A minibinder against a ricin B lectin domain protein

The target is a ricin B lectin domain-containing protein from Actinomycetes, and the sequence used here may be just one domain of it.

Target sequence: MSRSVRSILAGLAATTAVTASTLAVASPAHAATHYNIMNYKSALCMSVGGGGSTANGAQIIQWGCPFPGDSTPERFWHWSGSRIINDKSGKCLSVAGGGSTANGAAIIQWTCNGEPEQSWRSSGGYLINGKSGKVVSVEGGGSVDVGARLIQWSATGGQEQGWEFQAIYIDG

The binder has 69 residues and starts as: MKLVDNVDEIMKKVKEILEKNPGNEEVKRKIIEELKEKSKIVKDPIEFMRIVRLKFRKMRDEAGIDIKF

Predicted structure:
Amino acid sequence: MSRSVRSILAGLAATTAVTASTLAVASPAHAATHYNIMNYKSALCMSVGGGGSTANGAQIIQWGCPFPGDSTPERFWHWSGSRIINDKSGKCLSVAGGGSTANGAAIIQWTCNGEPEQSWRSSGGYLINGKSGKVVSVEGGGSVDVGARLIQWSATGGQEQGWEFQAIYIDG
Amino acid sequence: MKLVDNVDEIMKKVKEILEKNPGNEEVKRKIIEELKEKSKIVKDPIEFMRIVRLKFRKMRDEAGIDIKF
């Protein structure tokens, strides 16, 4: 509580993310950190529609966050460079329409192909697309519903565009 | 394999995690009691897990207690 470098809430504030310190927390010799990616507004976790479909083009949604030890790999993600990879499918977080740059374009999973719409950076709570510069948002003006679809949208400062990477485990 | 789908089981596991994690014991005890009361009302495990995650965020942001799973 004394020194508080906090994630951005609701578009105000210090852009000082503590993302660098999460790298320092990793146990030595572990391959990858596995995250739940939780929406700031809904407190629901990024998942894949269709009951955790492994197909290309499967819609990314927000869903109930798992408890540690639950076998729900479609709700776990890990970084590989600038790619965000789904633990169940092995596919990359991407944007529909061949990497559309439009507001409202669906967020999907797709076979990793090295294209800029599959490149992401986490900054100030935003997940920023490398092709469009837009951020991951939630349909319906920031729906808090279980199953709401994730879309690409211009940054607005809304809490529904805030995403928290919660490291859950590194090895079982 | 699937989510733990029982609020009472989630509450038991939350208590275990809070007791394992360092931090102010009075704050942790108070949070456990608050969540126990919520568990009597909220029977949807997805909704209860949402409440748990929000409480953990507030503990981190307001009290400096960063819960590790």

The site combines target strand residues M38, A43, L44, W63, E164 and Q166 with loop residues Y40 to S42, G64 to P68, V144 and V146. At the start, the binder's third helix lies across this surface, its first helix meets target F67, and its N-terminal loop reaches target P66 and D70 to T72.

Nothing here has been made or tested, so all structures and binding outcomes are computed predictions. Each round applies one or two swaps to the template, meaning the best design so far. Swapped residues always belong to the binder.

1. The first swap is I32→A, in helix 2, where the isoleucine has no steady contact with the target. Adding it to the binder should make binding tighter. A32 does not reach the target either, but the pose shifts. Binder K36 and F69 now rest against target F67, while binder M1 leaves target S71 and binder V4 loses both its packing and its backbone hydrogen bond with target D70. The effect seems indirect: a smaller side chain may let the helices settle differently around the target's aromatic ring. This variant becomes the template.

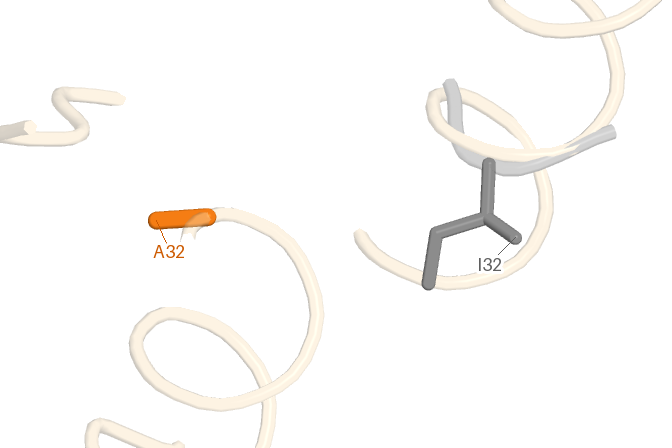
I32→A, with no target residue near enough to draw; in all close-ups the old side chain is gray, the new one orange and target residues blue. Throughout, dashed lines are the polar contacts of just the one model drawn; the discussion ignores those that don't recur across predictions.

2. Next comes K36→R, also in helix 2, where the lysine lies against target F67. The variant shows about the same predicted binding. The pose shifts, and R36 keeps the F67 contact while adding a hydrogen bond to the backbone of target P68 and a salt bridge with target D70. Arginine shares lysine's long, flexible stem, which probably preserves the packing. The added polar contacts may only repay the cost of shedding water and holding the side chain still. The template keeps K36.

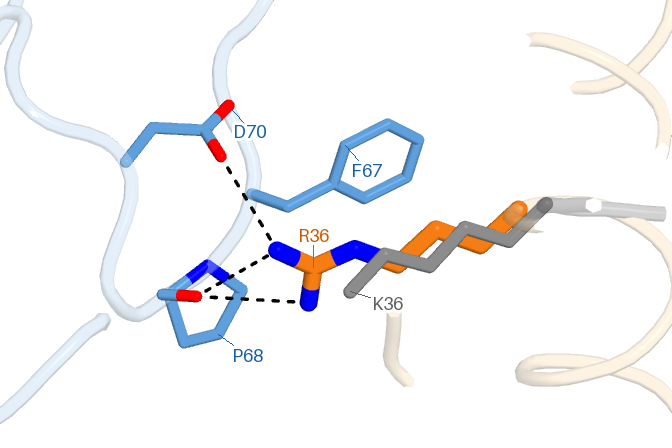
K36→R, shown with target F67, P68 and D70.

3. This round pairs R50→S with L54→Q in helix 3. R50 hydrogen-bonds to the backbone of target S42 and lies along S42, A43 and L44, while L54 touches target A43. In the predictions, the pair appears to compromise binding severely. The variant cannot be placed on the target with confidence, so there are no new contacts to read. Serine is likely too short to do the arginine's work, and glutamine puts a polar amide beside a methyl group, but the two effects cannot be separated. Neither swap is kept.

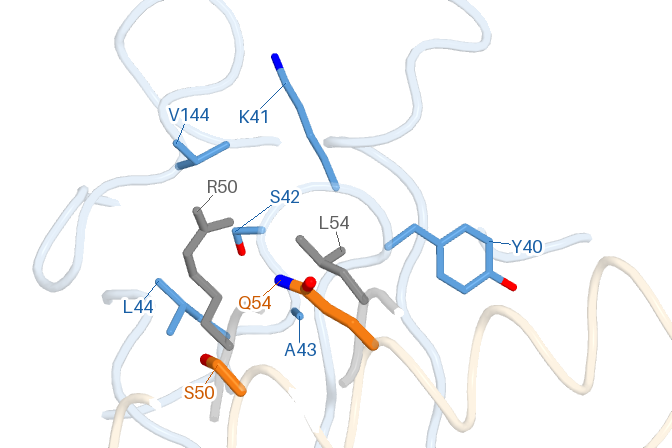
R50→S and L54→Q, shown with target Y40 to L44 and V144.

4. The swap D66→P falls in the binder's C-terminal loop, at an aspartate with no lasting target contact. It is expected to make binding much weaker. No reliable pose emerges, and lost side-chain contacts cannot explain that. Proline restricts the backbone and removes an amide hydrogen, so it may bend the tail that carries binder F69 to the target. D66 stays.

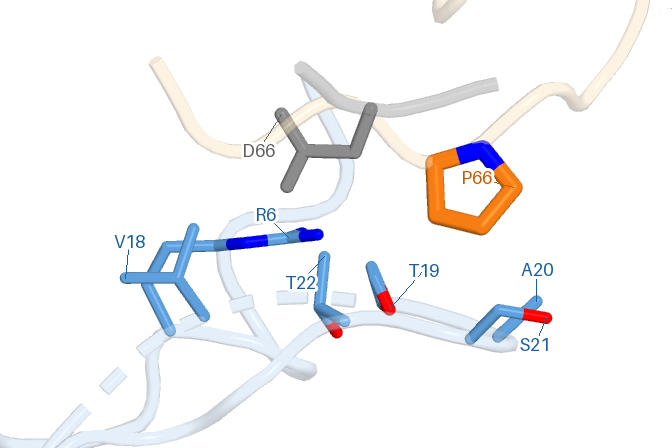
D66→P, with the variant laid onto the template's pose and target R6 and V18 to T22 drawn.

5. Position 36 is tested again with K36→V, replacing the lysine that leans on target F67. This variant shows poorer predicted binding. V36 still touches F67, though in a shifted pose. Valine is short, uncharged and branched at its β-carbon, so it may reach the ring only by moving the binder, and it is also less suited to a helix than lysine or arginine. The template is unchanged.

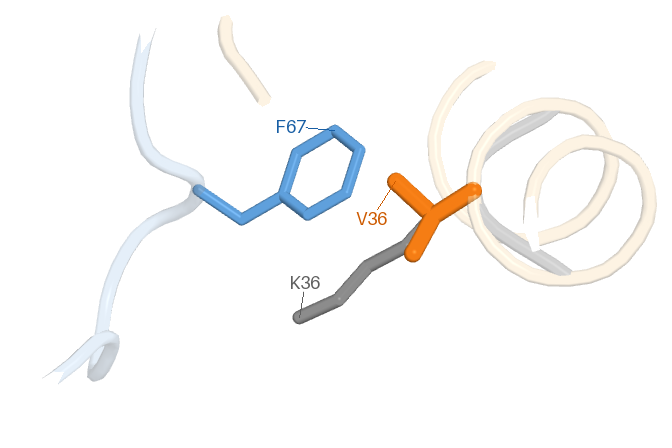
K36→V beside target F67, with the old binder laid onto the new pose.

6. Two swaps come together, M49→I in helix 3 and F69→I at the C-terminus. Both original residues press against target F67. As modelled, the combination appears to be very damaging to binding, and the complex has no dependable pose. Isoleucine is hydrophobic, but it offers neither methionine's flexible reach nor phenylalanine's flat face. Either loss could loosen the hold on F67, and this round does not say which matters more. Both swaps are dropped.

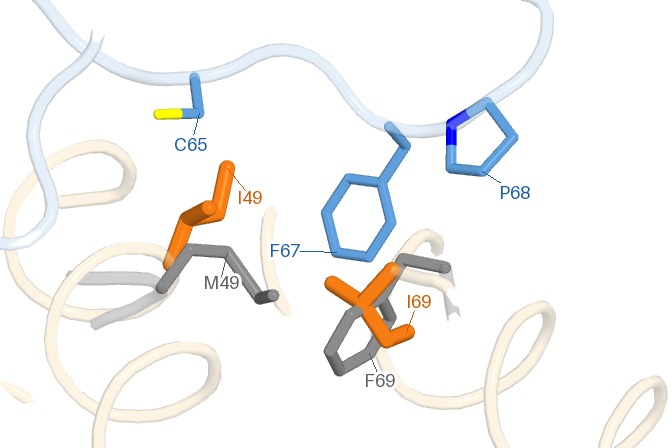
M49→I and F69→I, shown with target C65, F67 and P68.

7. The swap I46→T sits early in helix 3, where the isoleucine rests on target G64. Putting it into the binder should make binding far weaker. The pose moves, and T46 only grazes target L44, G64 and V146. Glycine has no side chain, so a close fit here depends on bulk supplied by the binder. Threonine is smaller and brings a hydroxyl into largely nonpolar surroundings, which probably spoils that fit. I46 is retained.

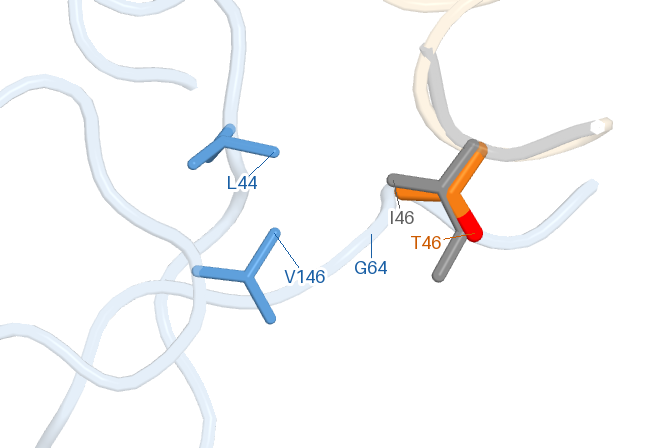
I46→T among target L44, G64 and V146, with the old binder laid onto the new pose.

8. This round combines E25→T in helix 2 with F69→L. E25 has no steady target contact, whereas F69 lies against target F67. The double variant shows weaker computed binding. In a shifted pose, T25 remains off the interface and L69 just brushes target F67 and P68. The loss of contact between two aromatic rings is the more visible explanation, although an effect of threonine on helix 2 cannot be excluded. Neither swap goes forward.

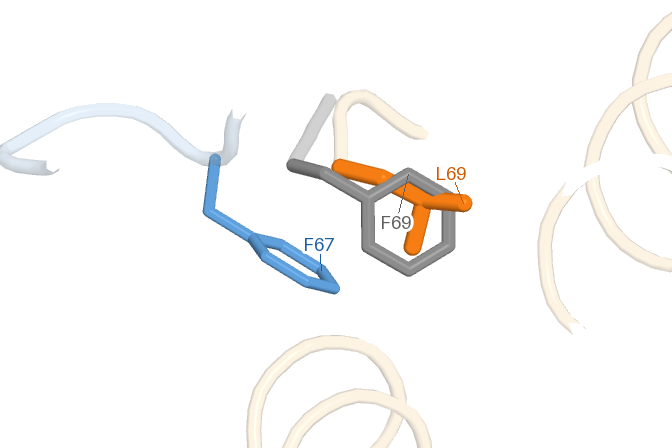
F69→L beside target F67, with the old binder laid onto the new pose.

9. Here M49→V is made alone, at the helix 3 methionine that contacts target F67. By prediction, it appears to cut binding sharply, and no trustworthy pose is found. This time the loss can be assigned to position 49. Valine, like the isoleucine of round 6, branches close to the backbone, which suggests that the position needs an unbranched side chain able to extend and mold itself to the ring. The template keeps M49.

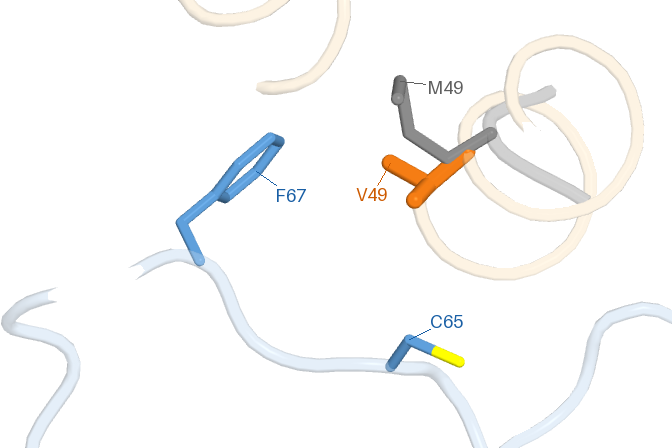
M49→V, shown with target C65 and F67.

10. The swaps are R57→L in helix 3 and I67→V in the C-terminal loop. R57 lies against target Y40 and hydrogen-bonds to its backbone, while binder I67 makes no steady contact. Adding the pair should make binding tighter. The pose shifts, L57 settles against target M38 in place of Y40, and V67 stays clear of the target. Binder I46 gains target V146 and binder L54 gains target S42, while binder R53 loses M38. Leucine against methionine is a good nonpolar match and may reseat helix 3, but neither swap is tested alone, so the credit belongs to the pair. Both enter the template.

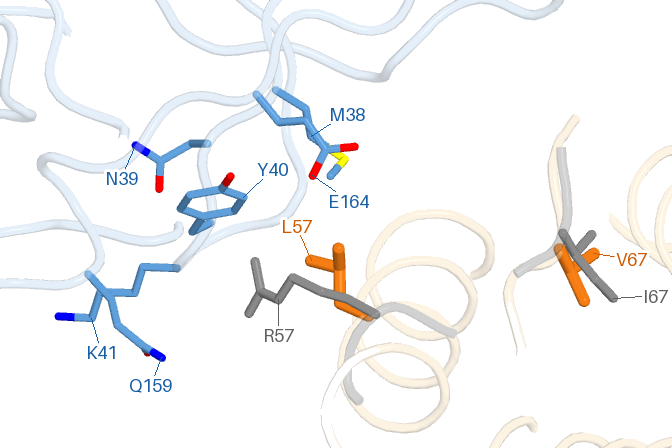
R57→L and I67→V, shown with target M38 to K41, Q159 and E164.

11. The next swap, V67→M, changes the newly introduced loop valine, which has no steady contact with the target. The variant shows poorer predicted binding. M67 makes no steady contact either, yet binder I46 loses a contact with target W63. A longer side chain may alter how the tail sits against the rest of the binder, though the contacts do not show how that would reach I46. V67 stays.

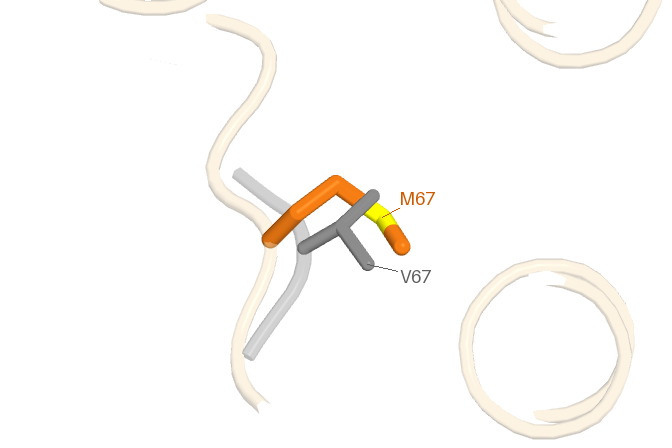
V67→M, with no target residue near enough to draw.

12. The swap K36→I again replaces the helix 2 lysine next to target F67. In the models it appears to compromise binding heavily, and the binder's placement becomes uncertain. Both β-branched residues tried here fare worse than lysine, while arginine matches it. The position therefore seems to prefer a long, flexible, positively charged side chain, though shape and charge are not tested separately. The contacts do not explain why isoleucine does worse than valine. K36 remains.

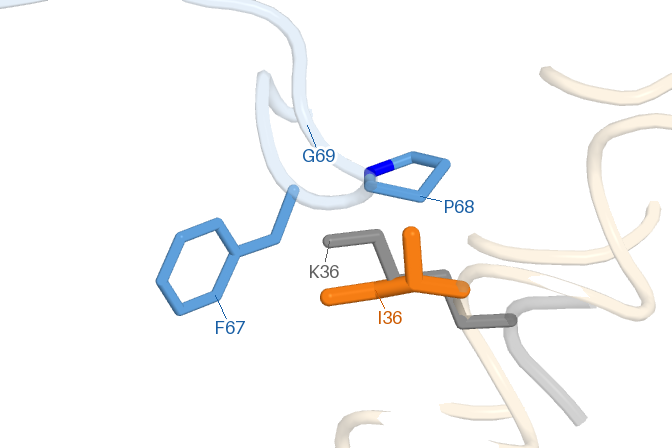
K36→I, shown with target F67, P68 and G69.

13. In the middle of helix 3, R53→M replaces an arginine that lies against target C65. This swap is expected to make binding much weaker. M53 makes only glancing contact with target M38, A43 and Q166, and the C65 contact is gone. Methionine mimics the arginine's stem but lacks its full reach and its broad, charged tip. The template shows no steady hydrogen bond from R53, so the loss may be as much about filling space as about polarity. The swap is not kept.

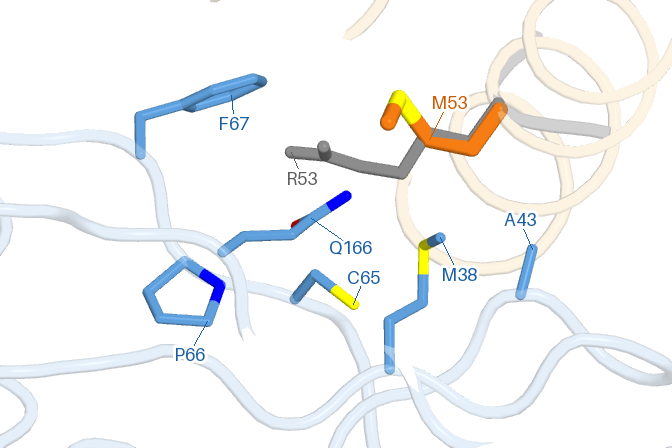
R53→M, shown with target M38, A43, C65, P66, F67 and Q166.

14. This round pairs R50→H with L54→Y. R50 covers target S42, A43 and L44 and hydrogen-bonds to the S42 backbone, while L54 touches target S42 and A43. The variant shows far poorer predicted binding, with no pose that can be trusted. Histidine probably falls short of the backbone, and tyrosine may be too bulky for the close approach to A43. As in round 3, both positions change together, so neither can be blamed alone. The template stands.

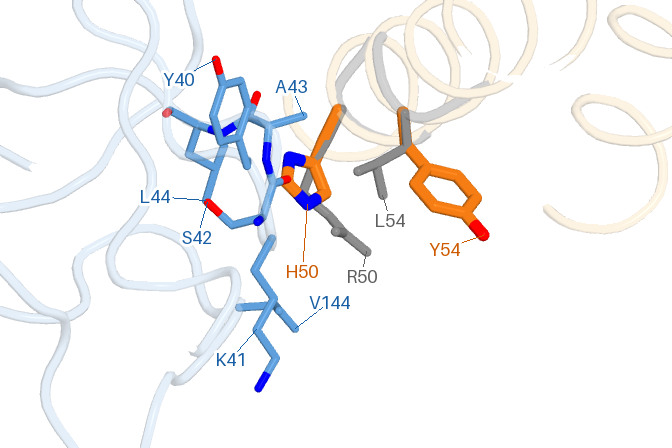
R50→H and L54→Y, with the variant laid onto the template's pose and target Y40 to L44 and V144 drawn.

15. The swap R60→M, late in helix 3, replaces the arginine that forms a salt bridge with target E164. Computationally, it appears to weaken binding greatly, and the variant finds no well-defined place on the target. Methionine has length but no charge. With R57 already replaced, R60 is the binder's only salt-bridge partner for E164, and it likely anchors this end of the helix. R60 is kept.

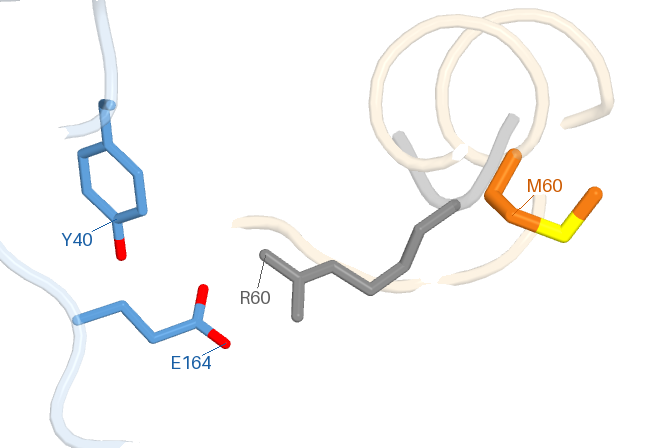
R60→M, with the variant laid onto the template's pose and target Y40 and E164 drawn.

The best design overall is the template from round 10, which carries I32→A, R57→L and I67→V. It is predicted to bind far better than the starting design, and its interface is modelled with confidence.

Final sequence: MKLVDNVDEIMKKVKEILEKNPGNEEVKRKIAEELKEKSKIVKDPIEFMRIVRLKFLKMRDEAGIDVKF

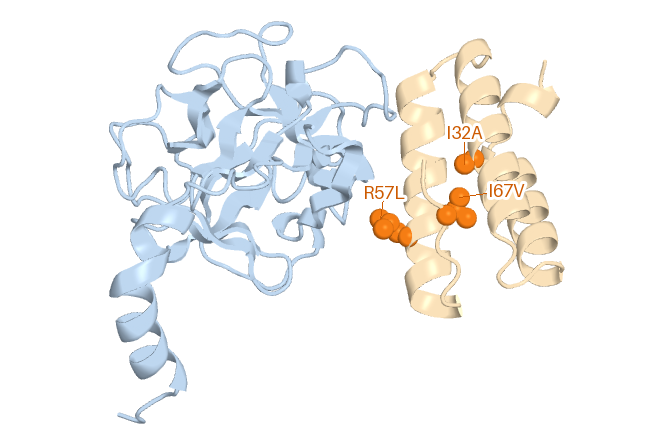
The whole final complex, with the target in pale blue, the binder in pale orange and the side chains that differ from the start as orange spheres.

Against this target, the predictions favor a binder that lays one helix across the site and gathers several side chains around target F67. At that ring they favor a flexible methionine at binder position 49, lysine or arginine at 36 and, less certainly, phenylalanine at 69. Along the helix they favor a bulky nonpolar residue at 46 for target W63, G64 and V146, arginine at 53 for target C65, and arginine at 60 for target E164. Arginine at 50 and leucine at 54 cover target S42 to L44, and leucine at 57 meets target M38, though the evidence for these three comes from paired swaps.

Away from the interface, the predictions favor alanine over isoleucine at binder position 32 and valine over methionine at 67. They argue against β-branched residues at 36 and 49, a small polar residue at 46, methionine in place of the arginines at 53 and 60, and proline at 66. Added polar contacts, as with R36, do not by themselves improve predicted binding.